Q: What is the target, and where does the binder sit?

A: It is a homolog of reactive intermediate imine deaminase A, from a bilaterian animal. A nanobody is modelled against a helix and neighboring loops. Every structure here is predicted, and each outcome comes from comparing computed interfaces rather than from measurement.

Q: The target's sequence is SQAVLVDRTMYISGQLGMDPASGELVAGGAKEQAKQVTDDLTVIIHELFVTVVKTTVLMADMKDFNDINEIYKQFFKCNFPARAAYQVAALPKGARVEIEAIAIKGPLQDASA

The starting nanobody is EVQLQASGGGFVQPGGSLRLSCAASGATFEIYIMGWFRQAPGKEREFVSAIFTGRITKHYYADSVKGRFTISRDNSKNTVYLQMNSLRAEDTATYYCAWRNFLESGAGYKYWGQGTQVTVSS

Backbone model:
Amino acid sequence: SQAVLVDRTMYISGQLGMDPASGELVAGGAKEQAKQVTDDLTVIIHELFVTVVKTTVLMADMKDFNDINEIYKQFFKCNFPARAAYQVAALPKGARVEIEAIAIKGPLQDASA
Amino acid sequence: EVQLQASGGGFVQPGGSLRLSCAASGATFEIYIMGWFRQAPGKEREFVSAIFTGRITKHYYADSVKGRFTISRDNSKNTVYLQMNSLRAEDTATYYCAWRNFLESGAGYKYWGQGTQVTVSS
């Protein structure tokens, strides 16, 4: 399954930088692919009424980290989700980045007093 | 499984208009994209237009059709439309609708309709 909801917690499968129209990887490199991934996450958040609380950022090459992180920070400007980031041996379709997410349906409970 | 039924093709003179329809059936509890592709004899299949089927309005057009074609949807009928205006001879092709699961990022377009012929000629 591409997404699984358990109580209010949604587990969203990893997103690649695929052109929504053609269904192929977007042209360019890691930065362009990261932008497409975050655009797709925006659609998911809005369509499913969820808030991302954790992400896992998978990279084909750690040299791409700063480029990917620049895009990531533009997307997650406040209430940053918990994040893990690491390099993998390979990603599907030769992708340079993949981001999977855990999200909460409905309002978040603020842990601050 | 998603099944797609394309219709609305036909013969039209240059400058004319046609409206294609693609009706979808099957389970649709996922976010998905419906697209139109076309293939003329002896040419590779090419992208024409696509639309998200959720609440967010996102449309895509190939450069060759921008300003002439408009994609839209009717959620009550699970149907996507392609309004084709100012048709030219080079628009002659078999037009296919296709379905892509948005959440299955690496899969591409999984289901395809049978196609509908559009012929633009004097």

How are residues numbered?

A: Sequentially along each chain, without an antibody numbering scheme. All replacements are in the binder, and each variant is compared with the parent, the best design so far.

Q: What happens with lysine in place of Leu103 and isoleucine in place of Ser105, both in CDR3?

A: The pair is predicted to be strongly deleterious, with no reliable pose. In the parent, Leu103 rests on target Ile44 and its backbone hydrogen-bonds to Ser13 and Gln15, while Ser105 bonds to the target's Leu16 backbone. A charge beside Ile44 or a lost hydroxyl could hurt, but their effects cannot be separated.

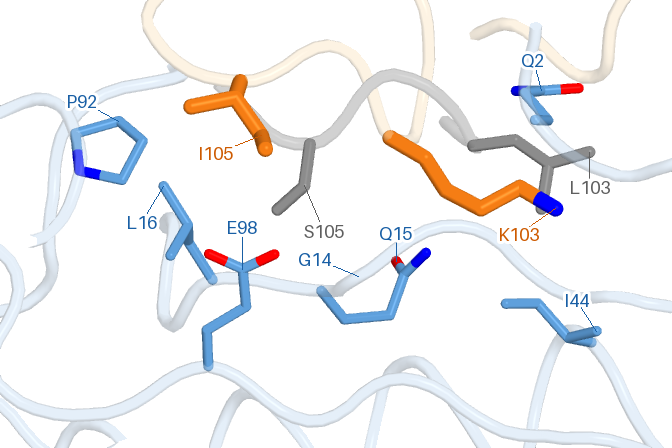
Lysine at 103 and isoleucine at 105 near target Gln15, Leu16 and Ile44, with old side chains gray, new ones orange and target residues blue. Dashes in these pictures mark polar contacts in a single prediction; some don't hold up in repeat predictions, and the text doesn't count them.

Q: And leucine in place of Ile33 in CDR1, with arginine in place of Lys58 in CDR2?

A: This is computed to be favorable and becomes the parent. Leucine lies against target Pro20 as isoleucine did, and arginine, like lysine, only grazes target Val43. Binder Ile56 loses its Val43 contact. These contacts do not explain the gain.

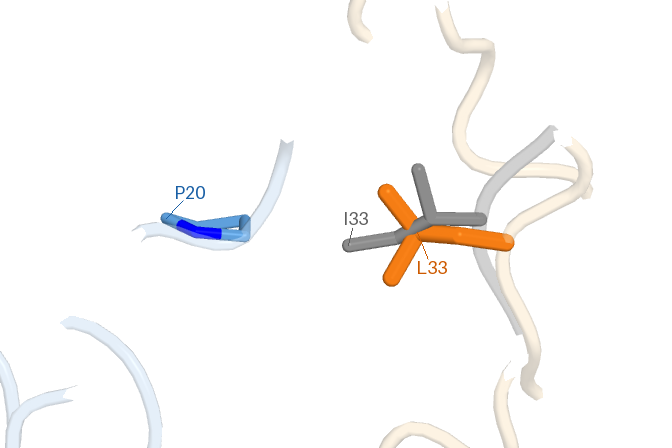
Leucine in place of Ile33, beside target Pro20.

Q: What about leucine in place of Ile56 in CDR2, with valine in place of Tyr109 in CDR3?

A: The combination is computed to be highly unfavorable, and its placement is uncertain. The parent's Ile56 touches target His46 and bonds through its backbone to Glu47. Tyr109 covers target Ala21 and Ser22 and hydrogen-bonds to the Ala21 backbone. Valine has neither that reach nor a hydroxyl, though either replacement could be responsible.

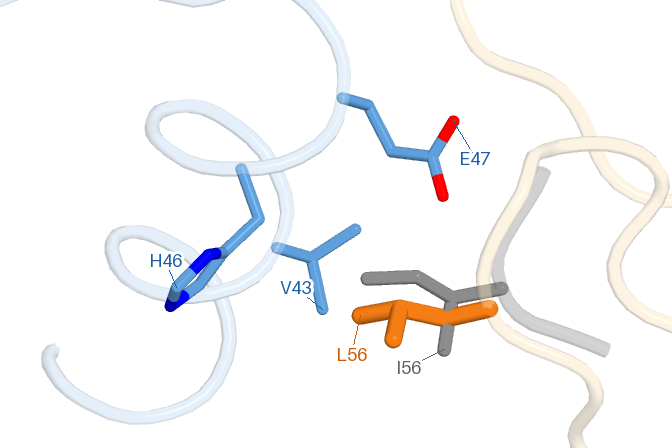
Leucine in place of Ile56, near target Val43, His46 and Glu47.

Q: How does alanine in place of Gly106 in CDR3 fare?

A: It is predicted to be beneficial and is carried forward. Glycine only brushed target Leu16 and Lys93, whereas alanine nestles against Leu16 and makes a backbone hydrogen bond to Lys93. The methyl group plausibly fills a small gap and steadies the loop. Elsewhere, binder Ala50 gains contact with target Ala21 and Arg58 with Val43, while Ile56 leaves His46.

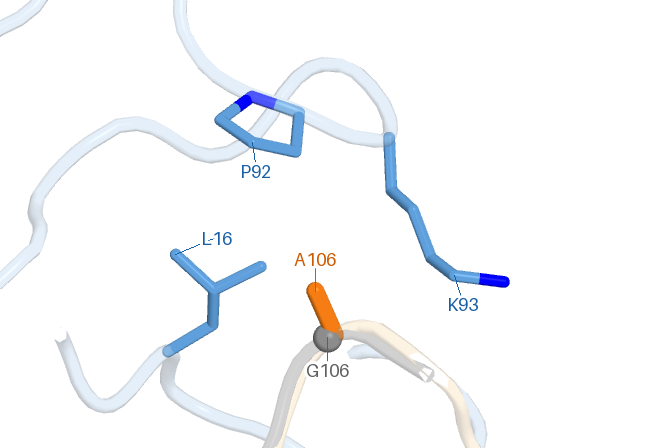
Alanine in place of Gly106, with target Leu16, Pro92 and Lys93.

Q: And histidine in place of Phe29 in CDR1?

A: The replacement is predicted to be neutral, so the parent stays. Phenylalanine leans on target Gln2, which histidine hardly reaches, suggesting that this contact contributes little.

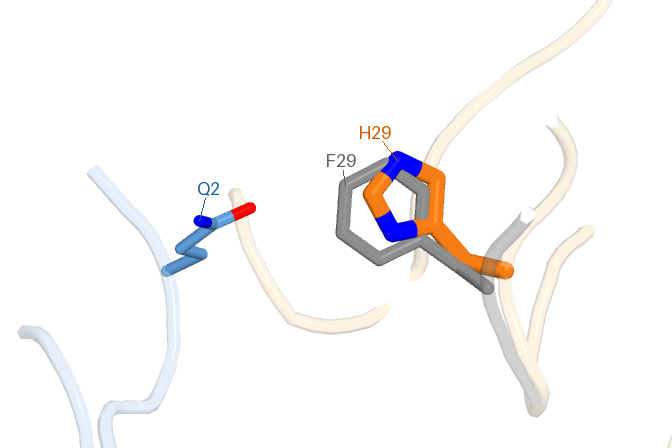
Histidine in place of Phe29, near target Gln2.

Q: What does asparagine in place of Tyr109 do?

A: It is predicted to be severely deleterious, leaving no dependable pose. Asparagine can hydrogen-bond, but it is probably too short to reach the target's Ala21 backbone, and it has no ring to lay over Ala21 and Ser22.

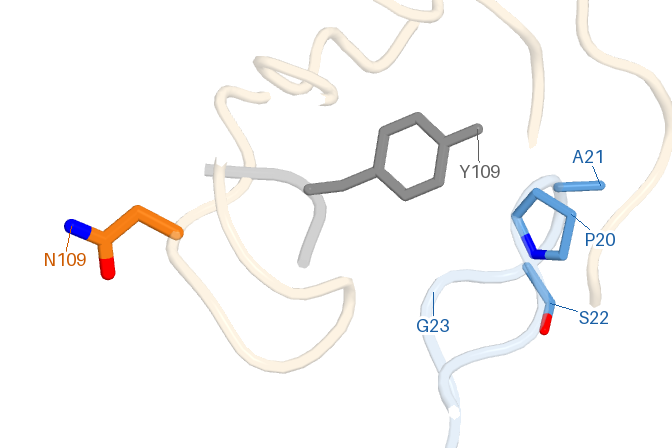
Asparagine in place of Tyr109, overlaid on the parent's pose by target residues Pro20 to Gly23.

Q: What about asparagine in place of Glu30 in CDR1, with glycine in place of Tyr109?

A: These are computed to be very unfavorable, and the binder cannot be placed with confidence. The parent's Glu30 touches target Leu48, and glycine removes the whole side chain that covered Ala21 and Ser22. Given the previous variant, losing tyrosine could suffice, so the effect at 30 remains unknown.

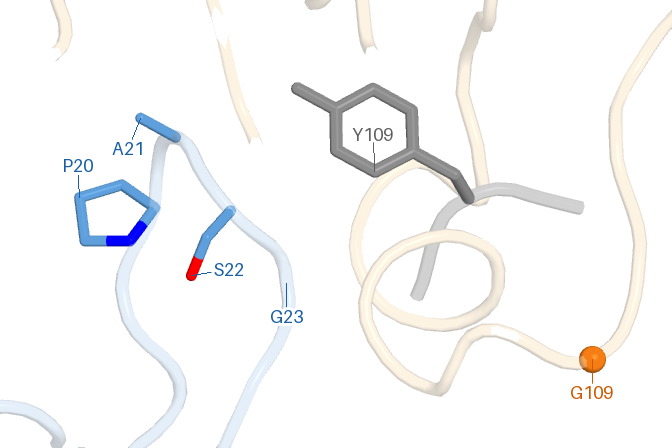
Glycine in place of Tyr109, overlaid on the parent's pose by target residues Pro20 to Gly23.

Q: And tyrosine in place of Glu104 in CDR3?

A: The computed effect is unfavorable. Glutamate sits against target Gln2, while tyrosine gives that up and merely skims Ser13. Binder Ile56 also loses its backbone bond to target Glu47, so the bulky ring may shift the whole binder.

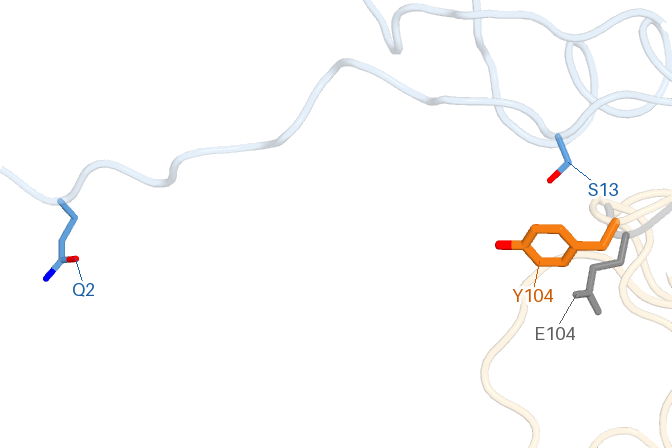
Tyrosine in place of Glu104, with target Gln2 and Ser13.

Q: How about phenylalanine in place of Gly108 in CDR3?

A: That is predicted to be strongly deleterious. Glycine makes glancing contact with target Gly23, whereas phenylalanine settles against Lys93. Meanwhile, binder Leu103 loses its backbone bonds to target Ser13 and Gln15, and Ala50 leaves Ala21. The new contact seems to come at the cost of the loop's seating.

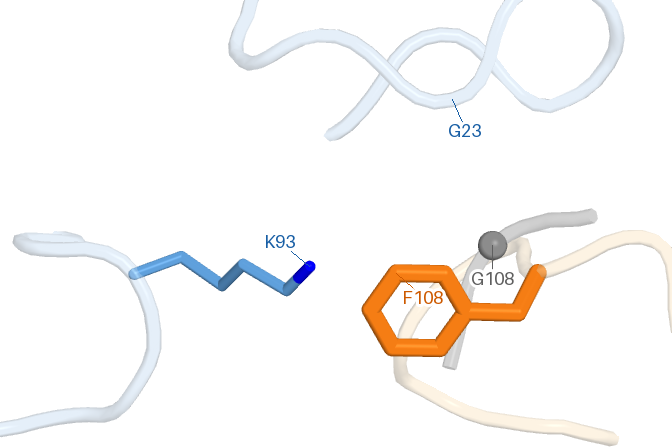
Phenylalanine in place of Gly108, with target Gly23 and Lys93.

Q: What comes of proline in place of Ser105?

A: The predicted effect is neutral, and serine is kept. Proline retains contact with target Gln15 but loses the hydrogen bond to the Leu16 backbone, and binder Ala106 slips off Leu16. Either those contacts are dispensable or proline's rigidity compensates.

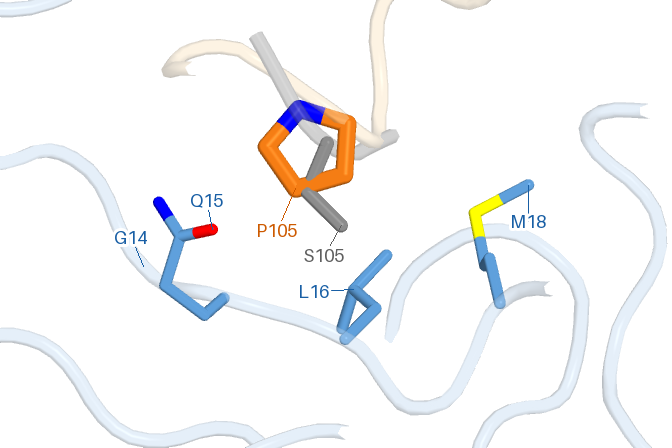
Proline in place of Ser105, near target Gln15, Leu16 and Met18.

Q: And histidine in place of Phe29, with tyrosine in place of Leu33?

A: Together they are computed to be unfavorable. Histidine has no persistent target contact, while tyrosine presses on target Pro20, which leucine only brushes in this parent. Binder Phe102 gains contacts with target Glu47 and Leu48, but Ile56 loses its backbone bond to Glu47, and Arg58 loses both Val43 and a salt bridge to Glu47. Histidine alone was neutral, so tyrosine's bulk is the likelier cause.

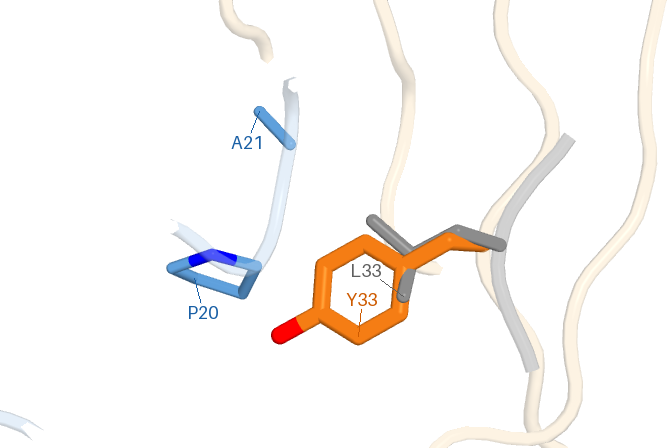
Tyrosine in place of Leu33, beside target Pro20 and Ala21.

Q: What happens with proline in place of Phe52 in CDR2?

A: The variant is predicted to be highly deleterious and has no trustworthy pose. Phenylalanine lies across Val43 and Glu47 on the target helix. Proline removes that broad contact and may also distort the binder's backbone.

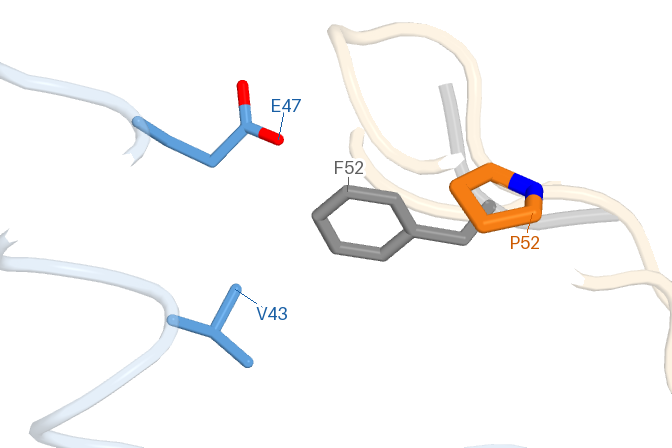
Proline in place of Phe52, overlaid on the parent's pose by target Val43 and Glu47.

Q: And arginine in place of Ile56?

A: It is computed to be neutral and is not adopted. The backbone bond to target Glu47 persists, as it can with most side chains, but arginine forms no salt bridge there. Binder Tyr60 loses contact with target Pro20.

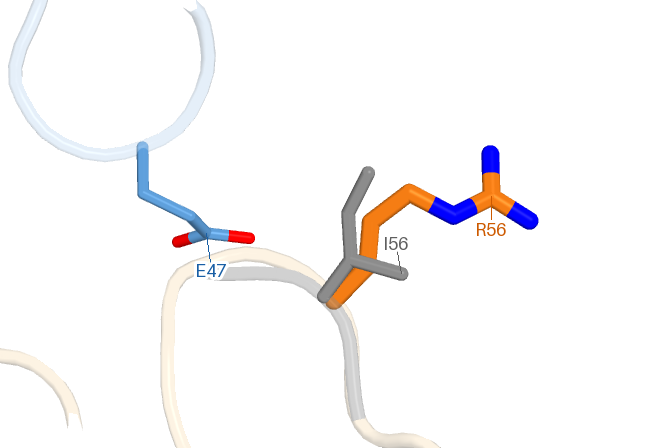
Arginine in place of Ile56, beside target Glu47.

Q: What about serine in place of Phe29, with threonine in place of Ile56?

A: This pair is predicted to be beneficial and becomes the parent. Serine gives up the contact with target Gln2. Threonine keeps the backbone bond to Glu47 and adds a side-chain hydrogen bond to it. A short hydroxyl-bearing residue suits a nearby carboxylate, which may explain the gain, but neither replacement appears alone.

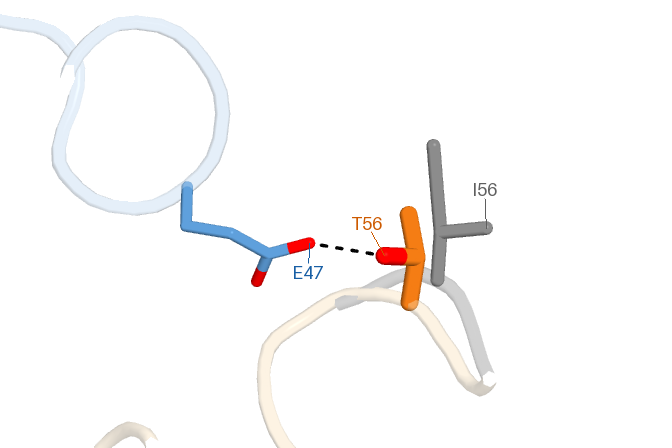
Threonine in place of Ile56, beside target Glu47.

Q: And aspartate in place of Phe52, with arginine in place of Ser105?

A: The outcome is computed to be strongly unfavorable. Aspartate loses the ring's contacts with target Val43 and Glu47, and its charge may repel the latter. Arginine trades serine's bond to Leu16 for hydrogen bonds to Gln15 and the Met18 backbone, contact with Pro20 and a salt bridge to Asp40. Despite further new contacts, binder Leu103 loses its bonds to target Ser13 and Gln15, and Arg100 its bond to Asp19. Either replacement could drive this rearrangement.

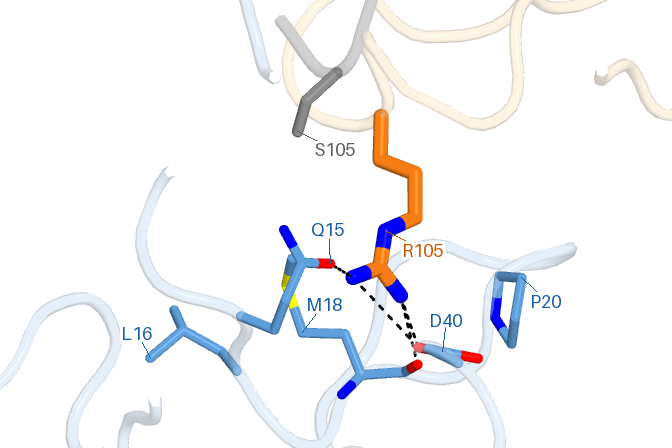
Arginine in place of Ser105 near target Gln15, Met18, Pro20 and Asp40, with the parent overlaid on the new pose.

Q: How about histidine in place of Arg100 in CDR3, with glycine in place of Ser105?

A: The prediction is that they are deleterious. Arginine hydrogen-bonds to the target backbone at Asp19 and Pro20, whereas the shorter histidine just grazes Pro20. Glycine loses serine's Leu16 bond and scarcely meets Gln15 or Met18. Binder Tyr109 leaves target Ser22 and Gly23, and new nonpolar contacts with Pro20 and Ile44 apparently fail to compensate. Neither replacement is isolated.

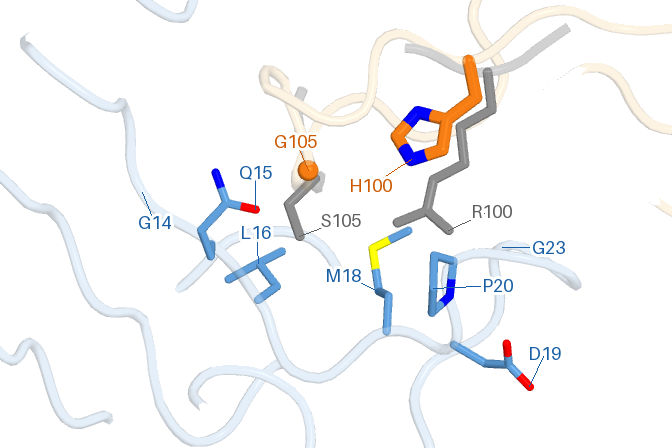
Histidine at 100 and glycine at 105, near target Gln15, Leu16, Asp19 and Pro20.

Q: Which design is best overall?

A: The one carrying Ser29, Leu33, Thr56, Arg58 and Ala106. It is predicted to be far better than the start, with a confidently modelled interface. Its sequence is EVQLQASGGGFVQPGGSLRLSCAASGATSEIYLMGWFRQAPGKEREFVSAIFTGRTTRHYYADSVKGRFTISRDNSKNTVYLQMNSLRAEDTATYYCAWRNFLESAAGYKYWGQGTQVTVSS

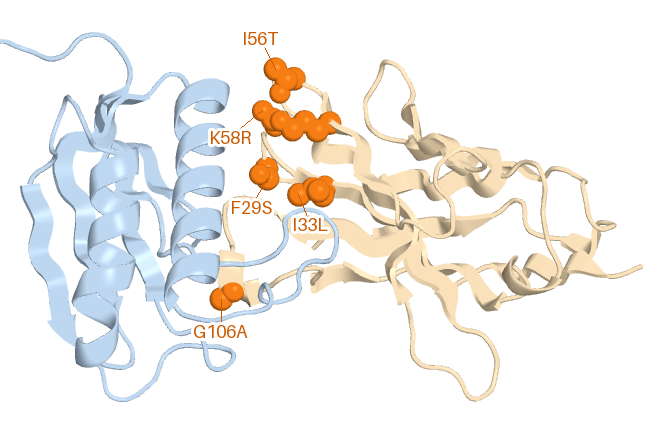
The final complex, target pale blue and binder pale orange, with side chains that differ from the start as orange spheres.

Q: What does this target want from a binder?

A: Along the target helix, the predictions favor nonpolar cover for Val43 and Ile44, from binder Phe52, Phe102 and Leu103, and polar partners for Glu47, from Arg55, Thr56 and Arg58. At the target loop from Asp19 to Gly23, they favor Tyr109's ring and hydroxyl, and probably Arg100's long reach to the backbone.

They also favor a closely seated CDR3, with Leu103's backbone bonded to target Ser13 and Gln15, glutamate over tyrosine at 104, serine or proline at 105, alanine at 106 and glycine at 108. Position 29 appears tolerant. They argue against removing the aromatic rings at 52 and 109, or adding them at 104, 108 and probably 33, where new contacts come with the loss of hydrogen bonds elsewhere.